The target was the Transcription elongation factor GreA/GreB C-terminal domain-containing protein from Mycobacteriaceae.

Target sequence: MSSTNTIDARDELILEGQAVPGAWVTVSFNGDPDDTDVFHLVLPADAKALGDTCSVECPLGKALVAAHIGETRRYVTESGRSMAITVLAVDRVNPKETAGR

Starting nanobody, numbered sequentially along its chain: QVQLVESGGGMVQPGGSLRLSCAASGFDIGVRYMSWVRRAPGKGPEWVSVISPFSGGTSYADSVEGRFTISRDNAKNTLYLQMNSLKPEDTALYYCARGSGGDPFRYNYWGQGTQVTVSS

Computed backbone of the complex, before any changes:
Amino acid sequence: MSSTNTIDARDELILEGQAVPGAWVTVSFNGDPDDTDVFHLVLPADAKALGDTCSVECPLGKALVAAHIGETRRYVTESGRSMAITVLAVDRVNPKETAGR
Amino acid sequence: QVQLVESGGGMVQPGGSLRLSCAASGFDIGVRYMSWVRRAPGKGPEWVSVISPFSGGTSYADSVEGRFTISRDNAKNTLYLQMNSLKPEDTALYYCARGSGGDPFRYNYWGQGTQVTVSS
């Protein structure tokens, strides 16, 4: 019925530091604290052609779903490389909008 | 170790075409913003094109839109730039660049570049 109820439940999980659809997830790659990026984790229906939208169905998104801050997950890239990703932050809003220029 | 290696540059006449390649290693090209940036003689860097992580949406500088096409092959971890209808003002050293911190216009890794020269 209401998307508000869905958003509210996900907001609570995000505030607890869990990477669920709707969250902006900051990660580091292969244990390198200087090799970071931020993704908007989304359901496939919400994926956009331009932007940082990471579907829960793609290999990286599948690996991130339900991870907590501090957790390290692994996925295999399309080129066959195994990558480690560590969740550094989980935010309700885009942290790049608040980080300034 | 992150590495970007450009190739495919050369000399062509106006109206010609070239396809540039950028072989990436040490990271997953499919989940990072990747850009082509060029530096013409005596000028600073000029952004040419970007491809978004995941879905692969693209954007182009006005000066090249309709003539250049950015693409990637995630299975080969390789970025491409197809350049058609080349003009003398496209003469430049072309770099492949990786976006930093999710910002497509802040680059933390660059290749050595590949020279494109367009002259009659």

All structures and binding effects described here were computed, and none was measured.

The first mutant changed the binder's F to Y at position 54 in CDR2 and G to Y at position 101 in CDR3. Predicted affinity fell sharply. In the starting design, F54 had rested against target F39, D52, T53, C54, C58 and L60, while G101 only grazed the target. The mutant could not be placed reliably, so the added hydroxyl at 54, the added bulk at 101 or both may have been responsible. The starting design remained the template.

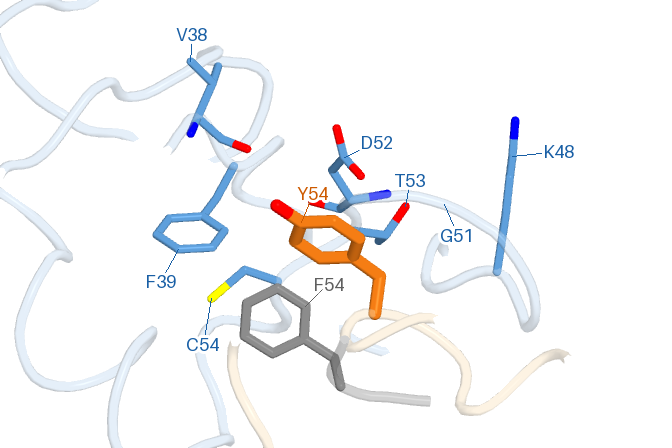
F to Y at position 54 is overlaid on the template's pose, with the old side chain in gray, the new one in orange and target residues including F39, D52, T53 and C54 in blue. Dashes in these pictures mark polar contacts in a single prediction; the text goes by what most predictions agree on, which may be fewer bonds.

The second mutant carried G to Y at position 26 in CDR1 and S to R at position 52 in CDR2. Predicted binding was stronger, and it became the template. Y26 lay against target R81, which the glycine had hardly reached. R52 gave up the serine's contact with target L50 and its hydrogen bond to the G51 backbone, and leaned on target D52, where a positive charge plausibly suited the acidic surface. Binder S55 shifted from target K48 and A49 toward G51, and binder V31 lost contact with target F29. Neither substitution could be credited alone.

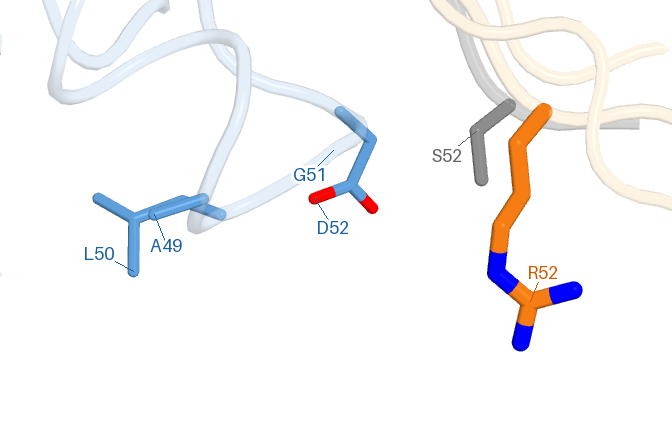
S to R at position 52 is shown with target A49, L50, G51 and D52.

Next came F to V at position 27 in CDR1, with R to K at position 98 and S to D at position 100 in CDR3. The set was predicted to boost binding and was carried forward. K98 kept the salt bridge to target D35, V27 brushed target M83 as the phenylalanine had, and D100 made no lasting contact. New hydrogen bonds appeared elsewhere, from binder S55 to target D52, from the binder G101 backbone to target K96 and from binder N108 to the target D34 backbone. These may have outweighed the packing lost between binder P53 and target D52 and between binder F54 and target C58.

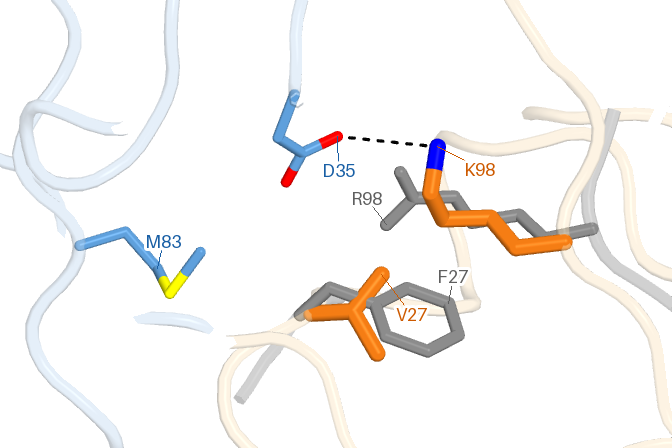
R to K at position 98 and F to V at position 27 are shown with target D35 and M83.

The fourth mutant combined Y to G at position 26, S to N at position 55 and K to R at position 98. By the model, it was less likely to bind, and the template was kept. N55 traded the serine's hydrogen bond to target D52 for one to the G51 backbone. R98 still paired with target D35, and position 26 made only glancing contact before and after. Binder G101, G102 and N108 lost their hydrogen bonds to the target, which suggested a less well seated CDR3.

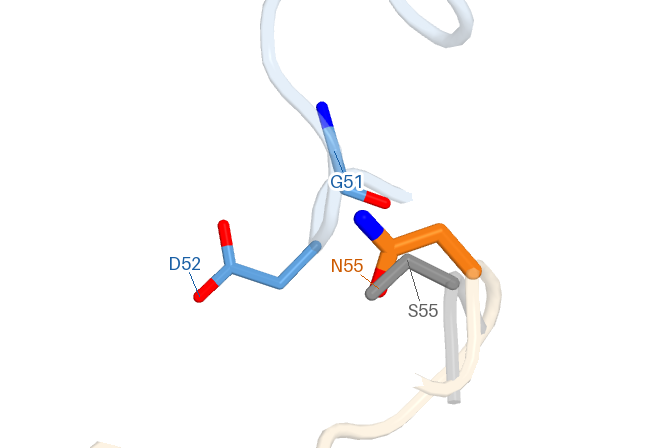
S to N at position 55 is shown beside target G51 and D52.

The fifth mutant introduced Y to N at position 33 in CDR1, with G to Q at position 102 and P to G at position 104 in CDR3. Predicted affinity rose, making this the new template. The contacts did not explain the gain. None of the new residues engaged the target steadily, and the backbone hydrogen bonds from binder G102 to target D37 and from binder G101 to target K96 disappeared. Those bonds therefore seemed dispensable here.

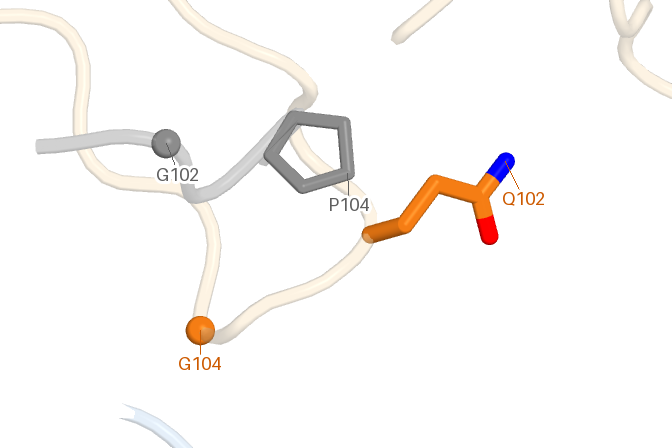
G to Q at position 102 and P to G at position 104 are shown with the old binder overlaid on the new pose and no target residue near enough to draw.

P to Y at position 53, K to N at position 98 and Y to R at position 109 followed. Together they were predicted to destabilize the complex, and they were dropped. Neutral N98 lost the salt bridge to target D35. Binder Y109, in CDR3, had hydrogen bonded to target D32 and lain against D35, whereas R109 formed only a salt bridge with D32. Position 53 stayed at the margin. The new charge pair may have been too little to repay the losses at target D35.

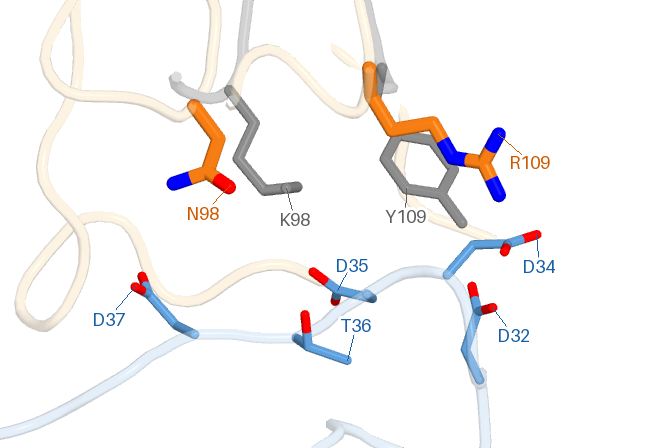
Y to R at position 109 and K to N at position 98 are shown with target D32, D34, D35, T36 and D37.

The seventh mutant had Y to G at position 26, S to T at position 55 and D to T at position 100. Its predicted binding was weaker, so the template stood. T55 still touched target G51 but lacked the hydrogen bond that S55 made to the target L50 backbone in this template. Threonine's extra methyl may have turned the hydroxyl away, although the substitutions at 26 and 100, both on the fringe of the interface, could also have contributed.

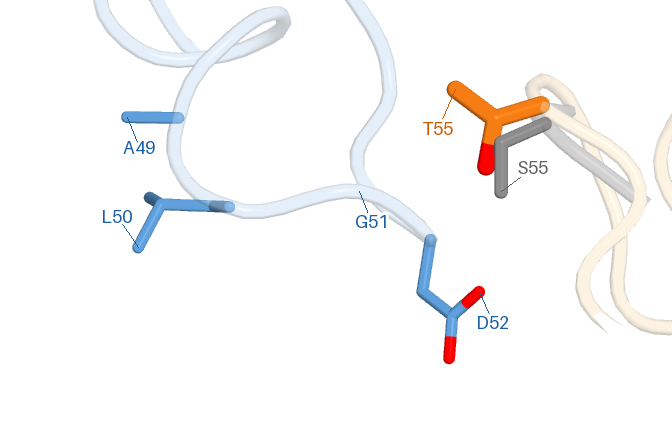
S to T at position 55 is shown along target A49, L50, G51 and D52.

With V to Y at position 27, D to N at position 28 and S to I at position 55, the eighth mutant was far less likely to bind, by the model. It had no dependable bound structure and was set aside. In the template, binder D28 had hydrogen bonded to target Y75 and sat against Y75 and T77. Asparagine removed its charge, isoleucine removed the hydroxyl at 55, and tyrosine added bulk at 27. Any of these could have mattered.

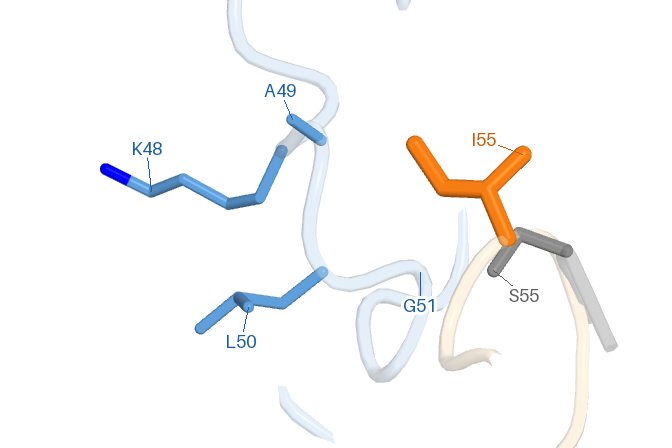
S to I at position 55 is overlaid on the template's pose near target K48, A49, L50 and G51.

The ninth mutant changed D to L at position 28, F to V at position 54 and D to Q at position 103. Predicted affinity fell steeply, and the template was retained. No convincing complex emerged, leaving only the old contacts as a guide. A leucine side chain could not hydrogen bond to target Y75, and valine was probably too short to fill the site around target F39 and L60. Binder D103 had made no stable contact.

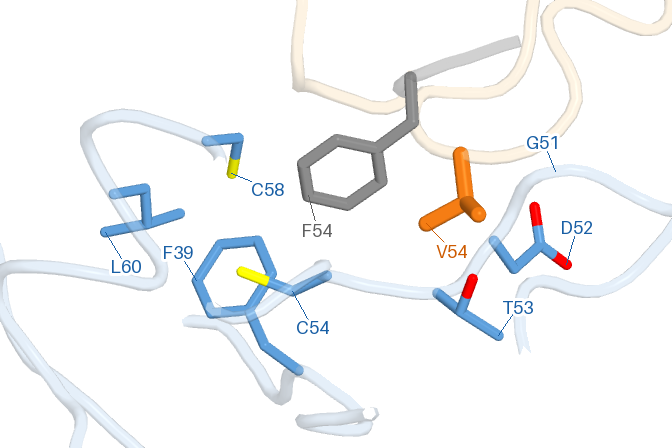
F to V at position 54 is overlaid on the template's pose among target F39, D52, T53, C54, C58 and L60.

R to V at position 32, F to S at position 54 and D to W at position 103 made up the tenth mutant. They were predicted to diminish binding greatly and were not kept. Binder R32, in CDR1, had formed salt bridges with target D35 and D37, hydrogen bonded to the T36 backbone and rested on F29. Valine offered neither that charge nor that reach, and serine removed the ring at 54. These losses probably explained why the model found no settled placement.

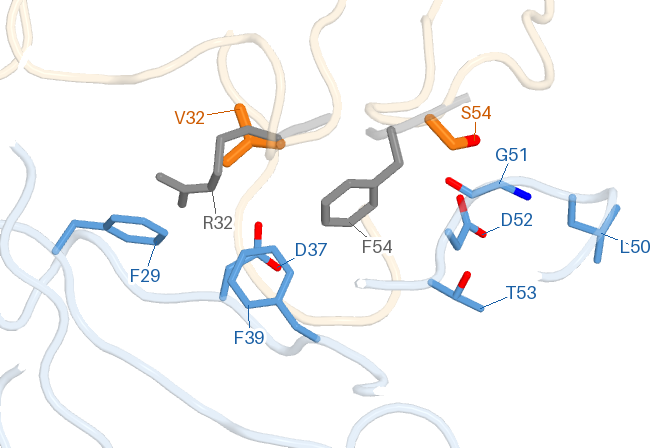
F to S at position 54 and R to V at position 32 are overlaid on the template's pose with target F29, D37, F39, D52 and T53.

The eleventh mutant brought Y to N at position 26, R to Y at position 32 and S to T at position 55. Predicted binding was much weaker, and the template did not change. Even with binder F54 intact, the binding mode was uncertain. The likeliest cause was that neutral tyrosine could not form salt bridges with target D35 and D37, though that substitution was not isolated.

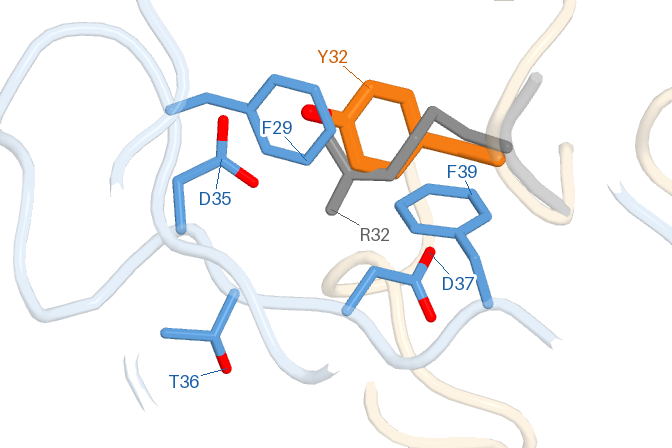
R to Y at position 32 is overlaid on the template's pose beside target F29, D35, T36, D37 and F39.

The twelfth mutant paired Y to G at position 26 with V to G at position 31. The pair was predicted to destabilize the complex severely and was discarded. Binder V31 had nestled against target F39 and L60, the same nonpolar residues that binder F54 touched. The mutant gave no trustworthy structure of the complex, but the glycines may have both emptied that site and loosened CDR1.

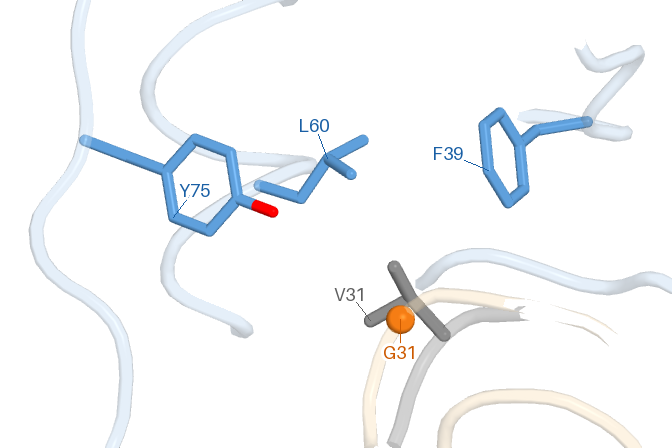
V to G at position 31 is shown with target F39, L60 and Y75.

R to F at position 32 and R to K at position 52 came next. By the model, this mutant was much less likely to bind, and the template stayed. Its position on the target was unresolved. Lysine preserved the charge at 52, where arginine now only skimmed target D52, so suspicion fell mainly on position 32. Like valine and tyrosine, phenylalanine had no charge to match target D35 and D37.

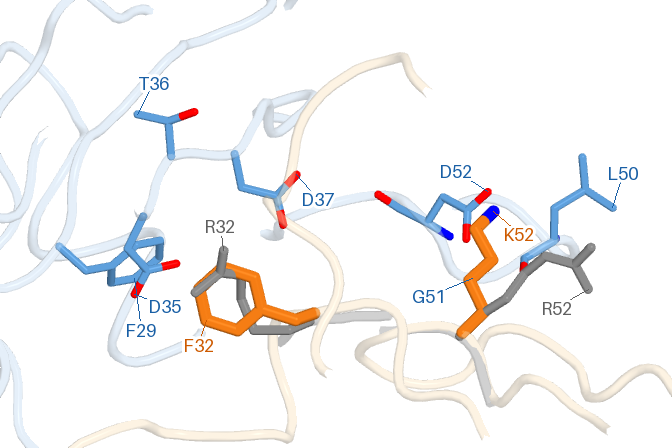
R to F at position 32 and R to K at position 52 are overlaid on the template's pose with target F29, D35, D37, G51 and D52.

The fourteenth mutant carried F to Y at position 54 and D to K at position 103. Predicted affinity fell, and neither substitution was adopted. Y54 held on to target D52, T53 and C54 but lost F39 and L60, while position 103 had no persistent contact with either side chain. The hydroxyl appeared to suit the nonpolar side of this site poorly.

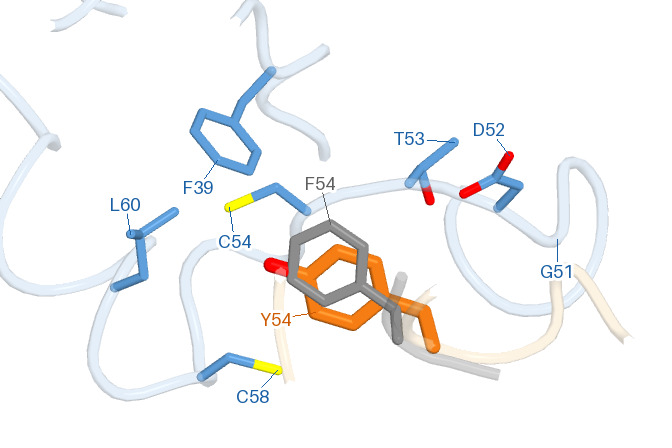
F to Y at position 54 is shown among target F39, D52, T53, C54 and L60.

In the fifteenth mutant, V to Y at position 31 and Y to L at position 109 were predicted to diminish binding by a wide margin, leaving the template in place. Y31 kept target L60 and reached C58 and Y75, but lost F39. L109 made neither the hydrogen bond to target D32 nor the contact with D35. The larger ring may have fitted poorly where valine had sat, but its effect could not be separated from the losses at 109.

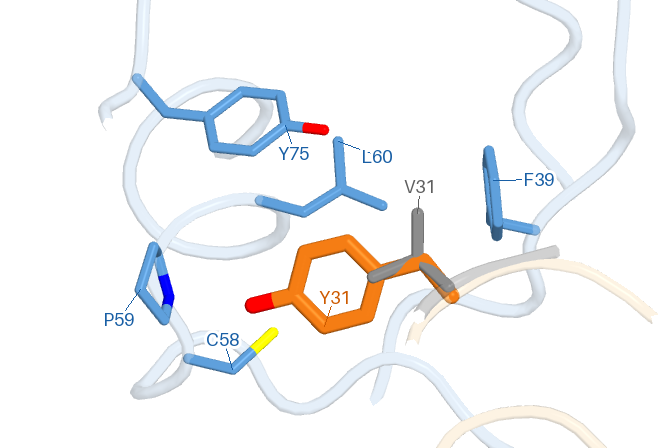
V to Y at position 31 is shown with target F39, C58, P59, L60 and Y75.

The sixteenth mutant joined R to N at position 52 with F to Y at position 54. Predicted binding was far weaker, and it was not taken forward. N52 lay against target D52 and hydrogen bonded to it, and the binder S55 backbone also bonded to that aspartate. Y54 retained target F39 but again lost L60. The contacts did not account for so large a fall, though removing a positive charge near target D52 may have compounded a poorer fit at 54.

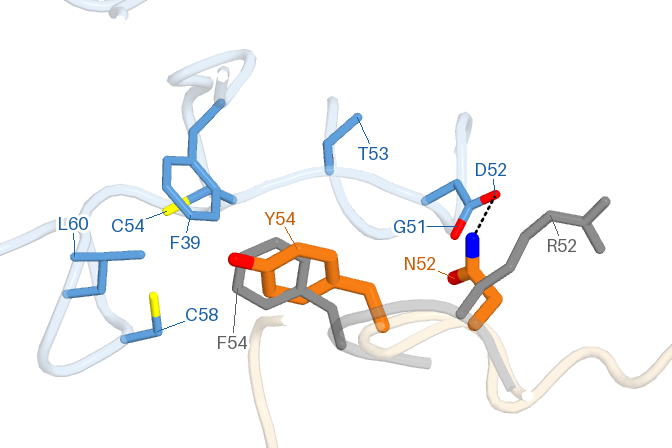
F to Y at position 54 and R to N at position 52 are shown with target F39, G51, D52, T53, C54 and L60.

The best design overall was the fifth mutant, whose predicted binding was far stronger than that of the starting nanobody. It had accumulated Y26 and R52, then V27, K98 and D100, and then N33, Q102 and G104.

Final sequence: QVQLVESGGGMVQPGGSLRLSCAASYVDIGVRNMSWVRRAPGKGPEWVSVIRPFSGGTSYADSVEGRFTISRDNAKNTLYLQMNSLKPEDTALYYCAKGDGQDGFRYNYWGQGTQVTVSS

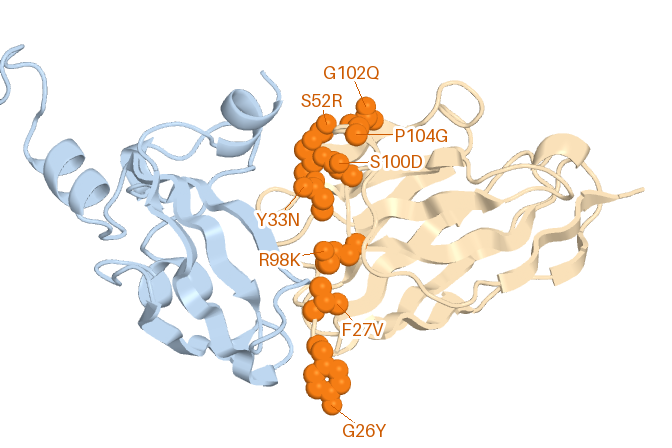
The whole final complex is shown with the target in pale blue, the binder in pale orange and the side chains that differ from the start as orange spheres.

The predictions favored a binder that met the target's nonpolar patch with nonpolar side chains and its aspartates with positive charges and hydrogen bond donors. On the patch, a compact valine at binder position 31 and a phenylalanine at 54 shared target F39 and L60. Along the acidic stretch, arginine at 32 paired with target D35 and D37, and a positive residue at 98, lysine in the best design, also paired with D35. Hydrogen bonds surrounded these contacts, from binder D28 to target Y75, from the small S55 to the target L50 backbone, from N108 to the target D34 backbone and from Y109 to target D32. Binder framework residue N74 rested against target E78.

The predictions disfavored mutants with an uncharged residue at 32 or 98, tyrosine or a small residue at 54, glycine or tyrosine at 31, or a larger residue at 55, as well as those that replaced binder Y26, D28, R52 or Y109. Because substitutions always came in groups, each of these preferences was an inference, best supported at 32 and 54. Every predicted gain left binder D28, V31, R32, F54 and S55 intact and kept a positive charge at 98 while the surrounding loop residues changed.